# Side-chain swaps in a nanobody against a CATRA-associated small protein

The target is a CATRA-Associated Small Protein domain-containing protein from Pseudonocardiaceae, or possibly one domain of it.

Target sequence: MLEREARNDALDVLDDLLGWELPSDRWPEVSARLTALAAAVRANDSAGVTAATVQLELISPLMGPGMGKEPTVPPTDAVREQQAEIVDSLRDKPDDDHPRTG

Starting nanobody (VHH) sequence: DVQLVESGGGLVQPGGSLRLSCAASGDTSNILAMGWYRQAPGKQRELVATITTDGDPFYADSVKGRFTISRDNAKNTVYLQMNSLRPEDTAVYYCNALVQRSLYPIGPYWGQGTLVTVSS

This is the structural model for those sequences.
């Protein structure tokens, strides 16, 4: 079971990610961080989920919109698929505040 | 509040080295991670390296094997050792500090930036 705070923080950043605009060569770095997050979710590793969430926050456009004129693009289809799979995994897992019956 | 002070930038020849420092002060107990970002002229700010309070580093592919991030927890200071510098590493380097989003959704704290110029 994942701690509620770790689960909710991950879901928040995953939802924000769909609206990110980044240079095209940064999306593979995002994908690597999503892979680490997915692994931590599968392992029910709350500390790993929090660590991967922090790594996603640190690469987000909120950390560096600067005055750059470099073209940016939205998430690739592959990244969108990774995001959706992790969100489904997180929403199917009970947290420590709300055990599910049935 | 967190205040960040960067230092260590300068002019260096290709193949040279520099070490950047970023000292954090103020309410540092809220920090989850610190990192280095850079912005070259006409480009968006990009991640270079980050390190969590547990000492877990992460690097952009463009700097792996050349740059090393480290942290001195007693001094609340992070360092970026930059080796084998190339002209494309020329940028303003910014330090930042991240606090946990869900508990304290205060945005990240940034330093003033330090210029690194790699040129003959």
């Amino acid at each position: 079971m994942l701690e509620r705070e770790a689960r909710n923080d991950a879901l928040d950043v995953l939802d924000d990610l769909l609206g990110w605009e980044l240079p095209s060569d940064r999306w593979p770095e995002v994908s690597a961080r999503l892979t680490a997050l997915a692994a931590a979710v599968r392992a029910n590793d709350s500390a790993g989920v929090t660590a991967a969430t922090v790594q996603l926050e640190l690469i987000s456009p909120l950390m560096g919109p600067g005055m750059g004129k470099e073209p940016t693009v939205p998430p690739t289809d592959a990244v969108r698929e990774q995001q959706a799979e992790i969100v489904d995994s997180l929403r199917d897992k009970p947290d420590d505040d709300h055990p599910r019956t049935g | 509040d967190v205040q960040l002070v960067e230092s260590g930038g300068g002019l260096v020849q290709p193949g040279g080295s520099l070490r950047l420092s970023c000292a954090a002060s103020g309410d540092t107990s809220n920090i989850l991670a610190m990192g280095w970002y850079r912005q070259a002229p006409g480009k968006q700010r990009e991640l270079v390296a980050t390190i969590t309070t547990d000492g877990d580093p992460f690097y952009a592919d463009s700097v792996k094997g050349r740059f090393t991030i480290s942290r001195d927890n007693a001094k609340n200071t992070v360092y970026l050792q930059m080796n084998s510098l190339r002209p494309e590493d020329t940028a303003v380097y910014y330090c930042n500090a991240l606090v946990q989003r869900s508990l304290y959704p205060i945005g990240p704290y940034w330093g003033q930036g330090t210029l690194v110029t790699v040129s003959s």

The site is mostly helical and has two chemical halves. Target residues V54, L58 and M63 form a hydrophobic patch, which the starting binder covers with L32 of CDR1, T50 of CDR2, L98 and P108 of CDR3, and Y37, L47 and W110 of the framework. Target E5, D9, D12, D16 and E57 form an acidic patch, met by Q100 and R101 of CDR3.

Numbering is sequential along each chain and follows no antibody scheme. Each mutant is built on, and compared with, the best design so far. Every structure and binding outcome described here is a computational prediction, and none is measured.

## D56N

The D56N mutant ranks about the same as the starting design. Binder D56, in CDR2, only grazes target Q55, and the position of the new asparagine is uncertain. The negative charge seems to matter little at this edge of the site. The swap is not kept.

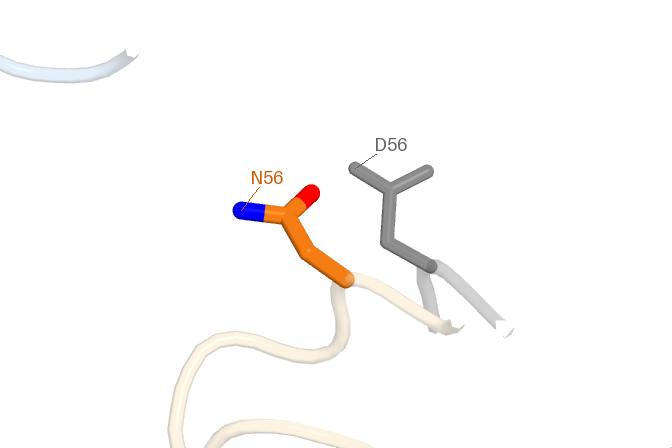
D56N, with no target residue near enough to draw; close-ups show the old side chain in gray, the new one in orange and any target residues in blue. Only one of the repeated predictions is pictured each time, with dashes for its possible hydrogen bonds; some don't hold up in repeat predictions, and the text doesn't count them.

## L98W

Swapping L98 of CDR3 for tryptophan is predicted to weaken binding. The leucine lies against target V54, E57 and L58, whereas the tryptophan cannot be placed reliably. Its rigid double ring is probably too bulky for this space, although it is also hydrophobic. The starting design stays.

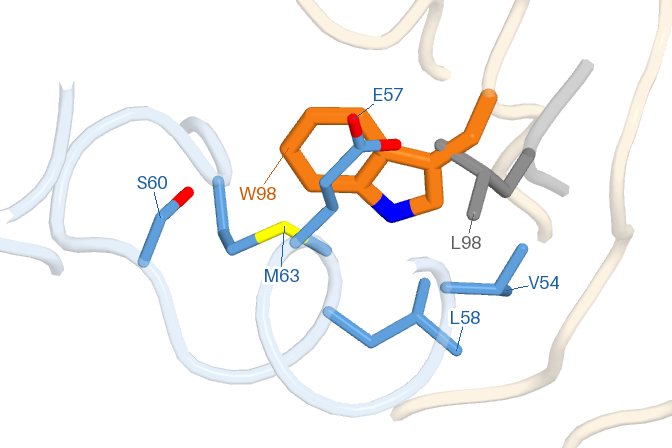
L98W with target V54, E57, L58, S60 and M63.

## F58D/R101V

The double mutant F58D/R101V ranks worse and is dropped. In the starting design, F58 of CDR2 rests on target R33 and Q55, while R101 lies against target D12 and forms salt bridges with D16 and E57.

The mutant's contacts are unresolved. However, valine cannot form salt bridges, and both swaps make the binder more negative opposite an acidic site. Either could account for the loss.

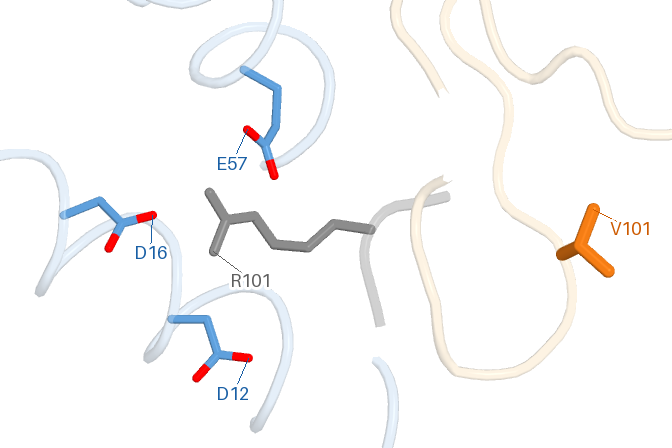
R101V, overlaid on the earlier design's pose, with target D12, D16 and E57.

## Q100R/P108Y

With Q100R/P108Y, both in CDR3, the nanobody is predicted to bind more tightly. Q100 makes a hydrogen bond to target E5. The longer, positive R100 lies along E5, forms a salt bridge with target D9 and hydrogen-bonds to target T50. Y108 preserves the proline's contact with target M63 and adds a hydrogen bond to E57. Elsewhere, binder I106 comes to rest on target D9, and R101 loses its salt bridge with target D16.

Both new side chains appear to suit the acidic patch, and their contributions cannot be separated here. This mutant becomes the best design so far.

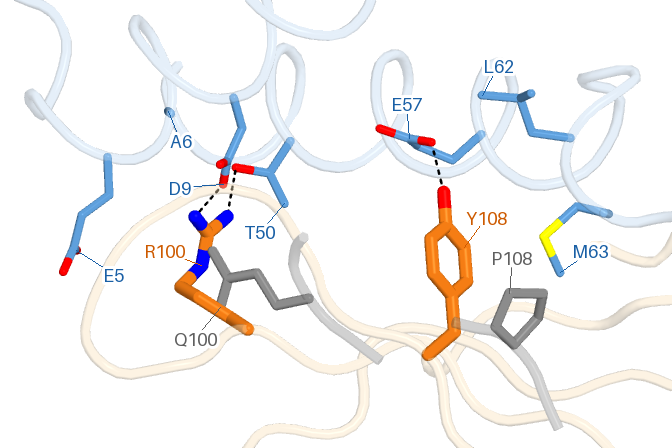
Q100R/P108Y with target E5, D9, T50, E57, L62 and M63.

## R100N

The modelled interface deteriorates with R100N, so the arginine stays. R100 spans target E5, D9 and T50, while the model gives no dependable placement for N100. A short, neutral asparagine presumably lacks both the reach and the charge to engage these residues as the arginine does.

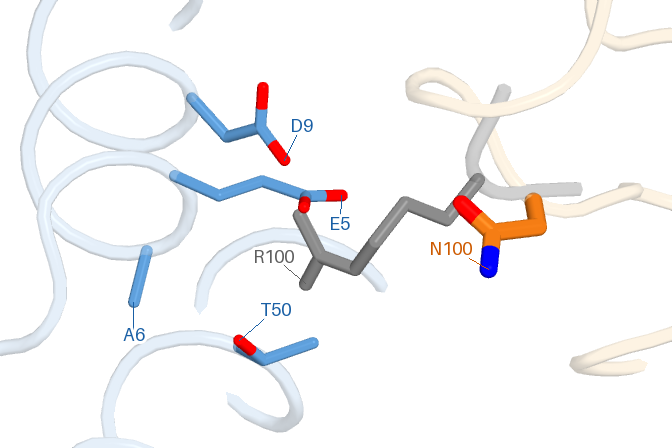
R100N with target E5, A6, D9 and T50.

## Y104R

Y104R, in CDR3, leaves predicted binding essentially unchanged. The tyrosine touches target N8, and the arginine finds no lasting partner. Binder R101 gains packing and a salt bridge with target E57, but R100 loses its hydrogen bond to target T50, and binder I106 leaves target D9.

These changes may offset one another. Extra positive charge does not seem to help merely by being near an acidic surface, and the swap is not carried forward.

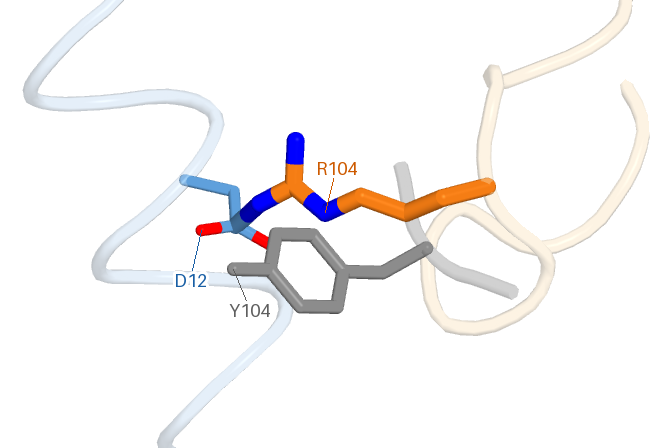
Y104R, with the old binder overlaid on the new pose, beside target D12.

## T50R/Y108H

The T50R/Y108H mutant is predicted to bind far more weakly and is discarded. Before the swaps, binder T50 sits against target L58, and Y108 covers target M63 while hydrogen-bonding to E57.

Neither replacement is positioned with confidence. Arginine may force a large, charged group onto the hydrophobic patch, and histidine may be too short to do the tyrosine's work. The result does not distinguish between these possibilities.

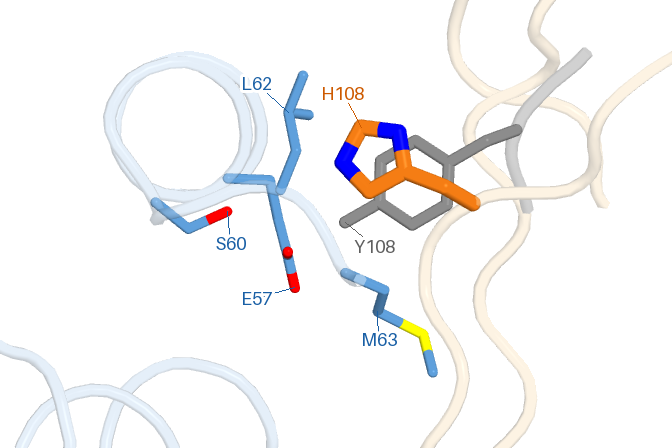
Y108H with target E57, S60, L62 and M63.

## L32Q/F58I

Together, L32Q/F58I are predicted to weaken binding. Binder L32 contacts target V54, while F58 at this stage only brushes target E29, R33 and I59. The new contacts are uncertain. A polar glutamine is plausibly a poorer partner for valine, but removing the aromatic ring at position 58 could also contribute. Neither swap is kept.

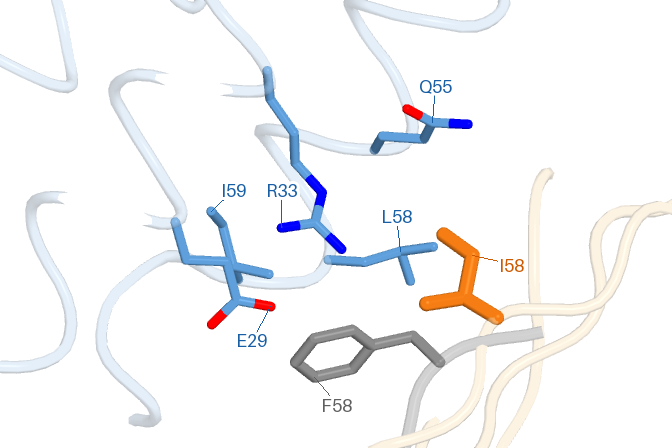
F58I with target E29, R33, Q55, L58 and I59.

## L98I

The modelled interface improves greatly with L98I. In the best design so far, the leucine contacts target V54 and L58. The isoleucine instead meets E57, L58 and M63, and the nanobody shifts on the target. Binder A33 settles on target V54, binder T52 reaches target A51, and L32 moves from target V54 to D9. Hydrogen bonds are lost from binder Y37 to the target L58 backbone and from R100 to target T50.

Isoleucine is the same size as leucine but branches closer to the backbone. The gain therefore probably comes from shape, which may let the surrounding surfaces fit together better. L98I is carried forward alongside Q100R/P108Y.

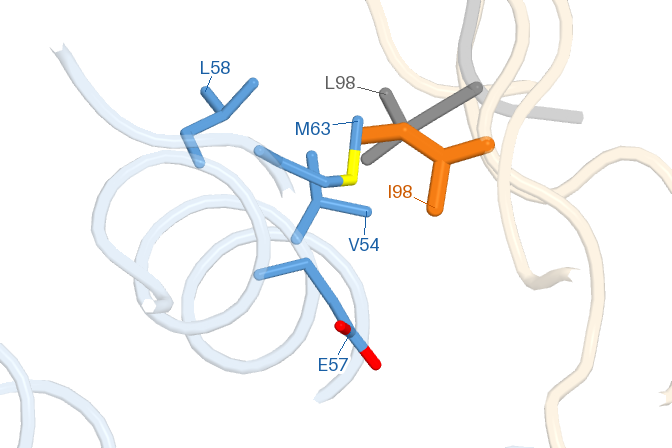
L98I with target V54, E57, L58 and M63.

## R101F/S102R

R101F/S102R, at adjacent CDR3 positions, ranks far worse and is set aside. In the shifted pose, R101 lies among target D12, D16 and E57 and forms salt bridges with the latter two. S102 hardly reaches D12.

The model does not settle where the new side chains go. Phenylalanine cannot pair with carboxylates, and an arginine one position along apparently does not compensate, although S102R could also carry a cost of its own.

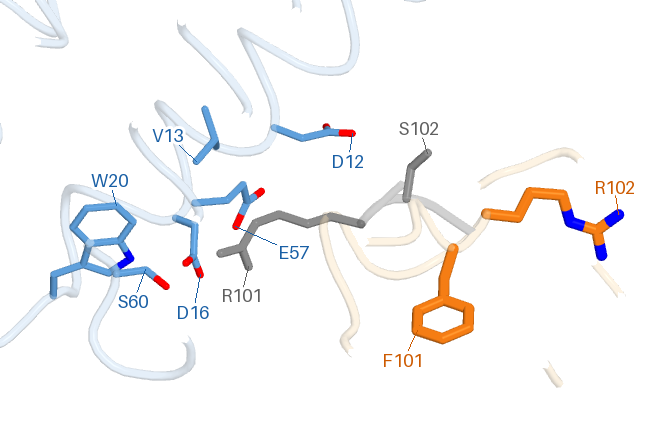
R101F/S102R, overlaid on the earlier design's pose, with target D12, V13, D16, W20, E57 and S60.

## D54S/R100N

The swaps D54S/R100N are predicted to weaken binding severely, and both are dropped. Binder D54, in CDR2, touches target A47, and R100 now forms salt bridges with both target E5 and D9. The mutant's own contacts cannot be read reliably.

Loss of those salt bridges is a likely cause, since R100N alone also ranks worse in an earlier design. The share due to D54S is unknown.

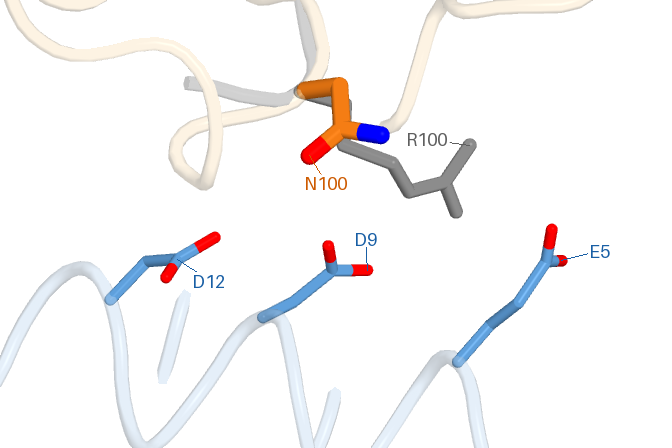
R100N, overlaid on the earlier design's pose, with target E5, D9 and D12.

## I98D/Y108H

With I98D/Y108H, the modelled interface deteriorates sharply. I98 is nestled against target E57, L58 and M63, while Y108 covers target L62 and M63 and hydrogen-bonds to the L62 backbone.

No trustworthy arrangement emerges for the new residues. Aspartate would put a negative charge beside E57 and against hydrophobic side chains, which is probably costly, and histidine offers less reach and surface than tyrosine. Neither effect is isolated, and the best design so far is unchanged.

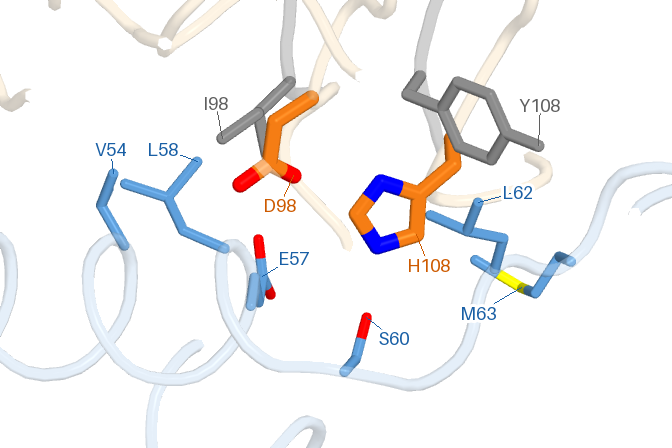
I98D/Y108H with target V54, E57, L58, S60, L62 and M63.

## G107P

G107P, in CDR3, is predicted to strengthen binding greatly. The glycine has no stable contact with the target, and the proline only skims target E57. The clearer change is next door, where binder Y108 gains packing against target E57 and hydrogen bonds to E57 and S60.

Glycine allows many backbone conformations and proline few, so the swap may hold the loop in a shape that presents the tyrosine well. This mutant becomes the best design so far.

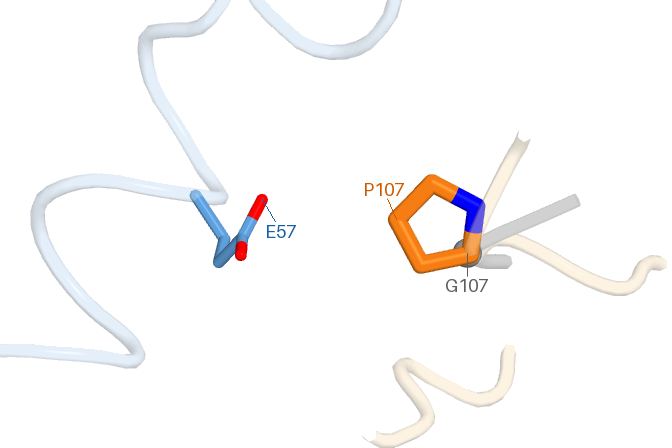
G107P with target E57.

## T52Y

The CDR2 mutant T52Y ranks far worse. The threonine fits against target A51 and V54. The tyrosine keeps V54, gives up A51 and hydrogen-bonds to target Q55. Around it, binder A33 loses target V54 and binder D54 loses target A47. Binder L32 moves from target D9 to target T50 and V54, and Y37 gains contact with target L58.

The large ring seems to disturb a close fit made by small residues, and the new contacts apparently do not repay that. T52 is retained.

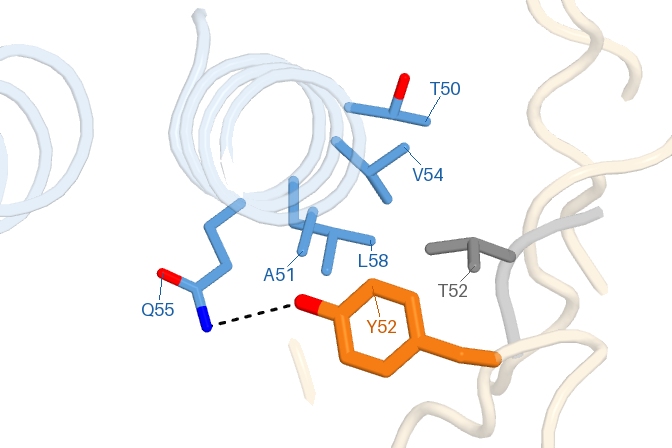
T52Y with target T50, A51, V54, Q55 and L58.

## Y108R

The Y108R mutant is predicted to bind much more weakly and is not kept. The tyrosine lies against target E57, L62 and M63 and hydrogen-bonds to E57 and S60. The arginine still bonds to S60, bonds to the backbone of E57 and L58, and rests on L58, as does binder Y37. However, it no longer covers L62 or M63.

Hydrogen bonds alone thus seem insufficient here. The aromatic ring's packing on the target's hydrophobic loop is probably what the arginine cannot replace.

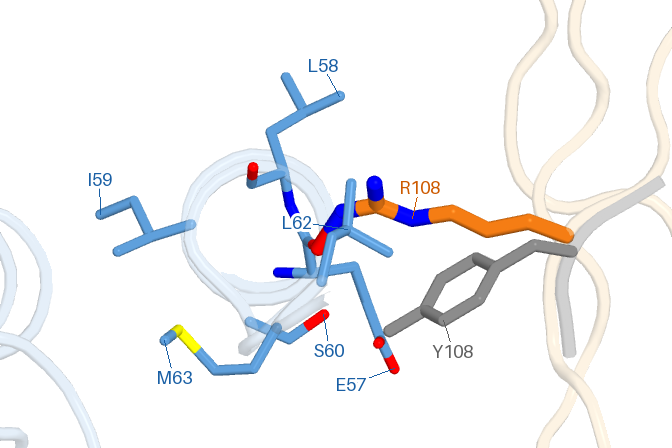
Y108R with target E57, L58, I59, S60, L62 and M63.

## S102H

S102H makes no appreciable difference to the ranking. Serine and histidine both make only glancing contact with target D12, which suggests that this CDR3 side chain contributes little to the interface. The serine stays.

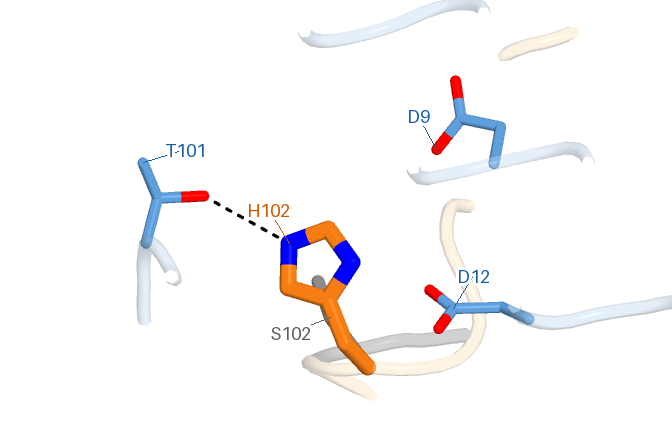
S102H with target D9, D12 and T101.

## The final design: L98I/Q100R/G107P/P108Y

The best design overall carries L98I/Q100R/G107P/P108Y, all in CDR3. It ranks far better than the starting nanobody, and its interface is predicted with confidence.

Final sequence: DVQLVESGGGLVQPGGSLRLSCAASGDTSNILAMGWYRQAPGKQRELVATITTDGDPFYADSVKGRFTISRDNAKNTVYLQMNSLRPEDTAVYYCNAIVRRSLYPIPYYWGQGTLVTVSS

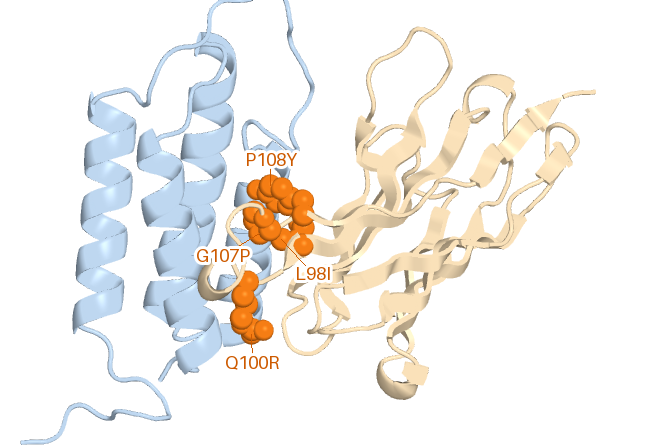
The whole final complex, with the target in pale blue, the binder in pale orange and the side chains that differ from the start as orange spheres.

## What this target wants from a binder

On the acidic patch, the predictions favor arginines placed where they can form salt bridges: R100 with target E5 and D9, and R101 with target D16 and E57. Every mutant that removes either arginine ranks worse, although R101 is only ever changed alongside another residue. An extra arginine at 104, without a partner, brings no predicted gain.

On the hydrophobic patch, they favor a close fit. Isoleucine is the best residue tried at 98, against target E57 and L58. Small binder residues A33, T50 and T52 lie against target V54, L58 and A51, while framework L47, Y37 and W110 complete the cover of L58 and M63. Where the patches meet, the preferred residue at 108 is tyrosine, which combines packing on target L62 and M63 with hydrogen bonds to E57 and S60. Proline at 107 appears to hold it in place.

The predictions disfavor bulky rings at 52 and 98, asparagine at 100 and arginine at 108. Paired swaps also suggest, less directly, avoiding charge at binder positions 50 and 98 and histidine at 108. The swaps tried alone at the peripheral positions 56, 102 and 104 leave predicted binding about the same.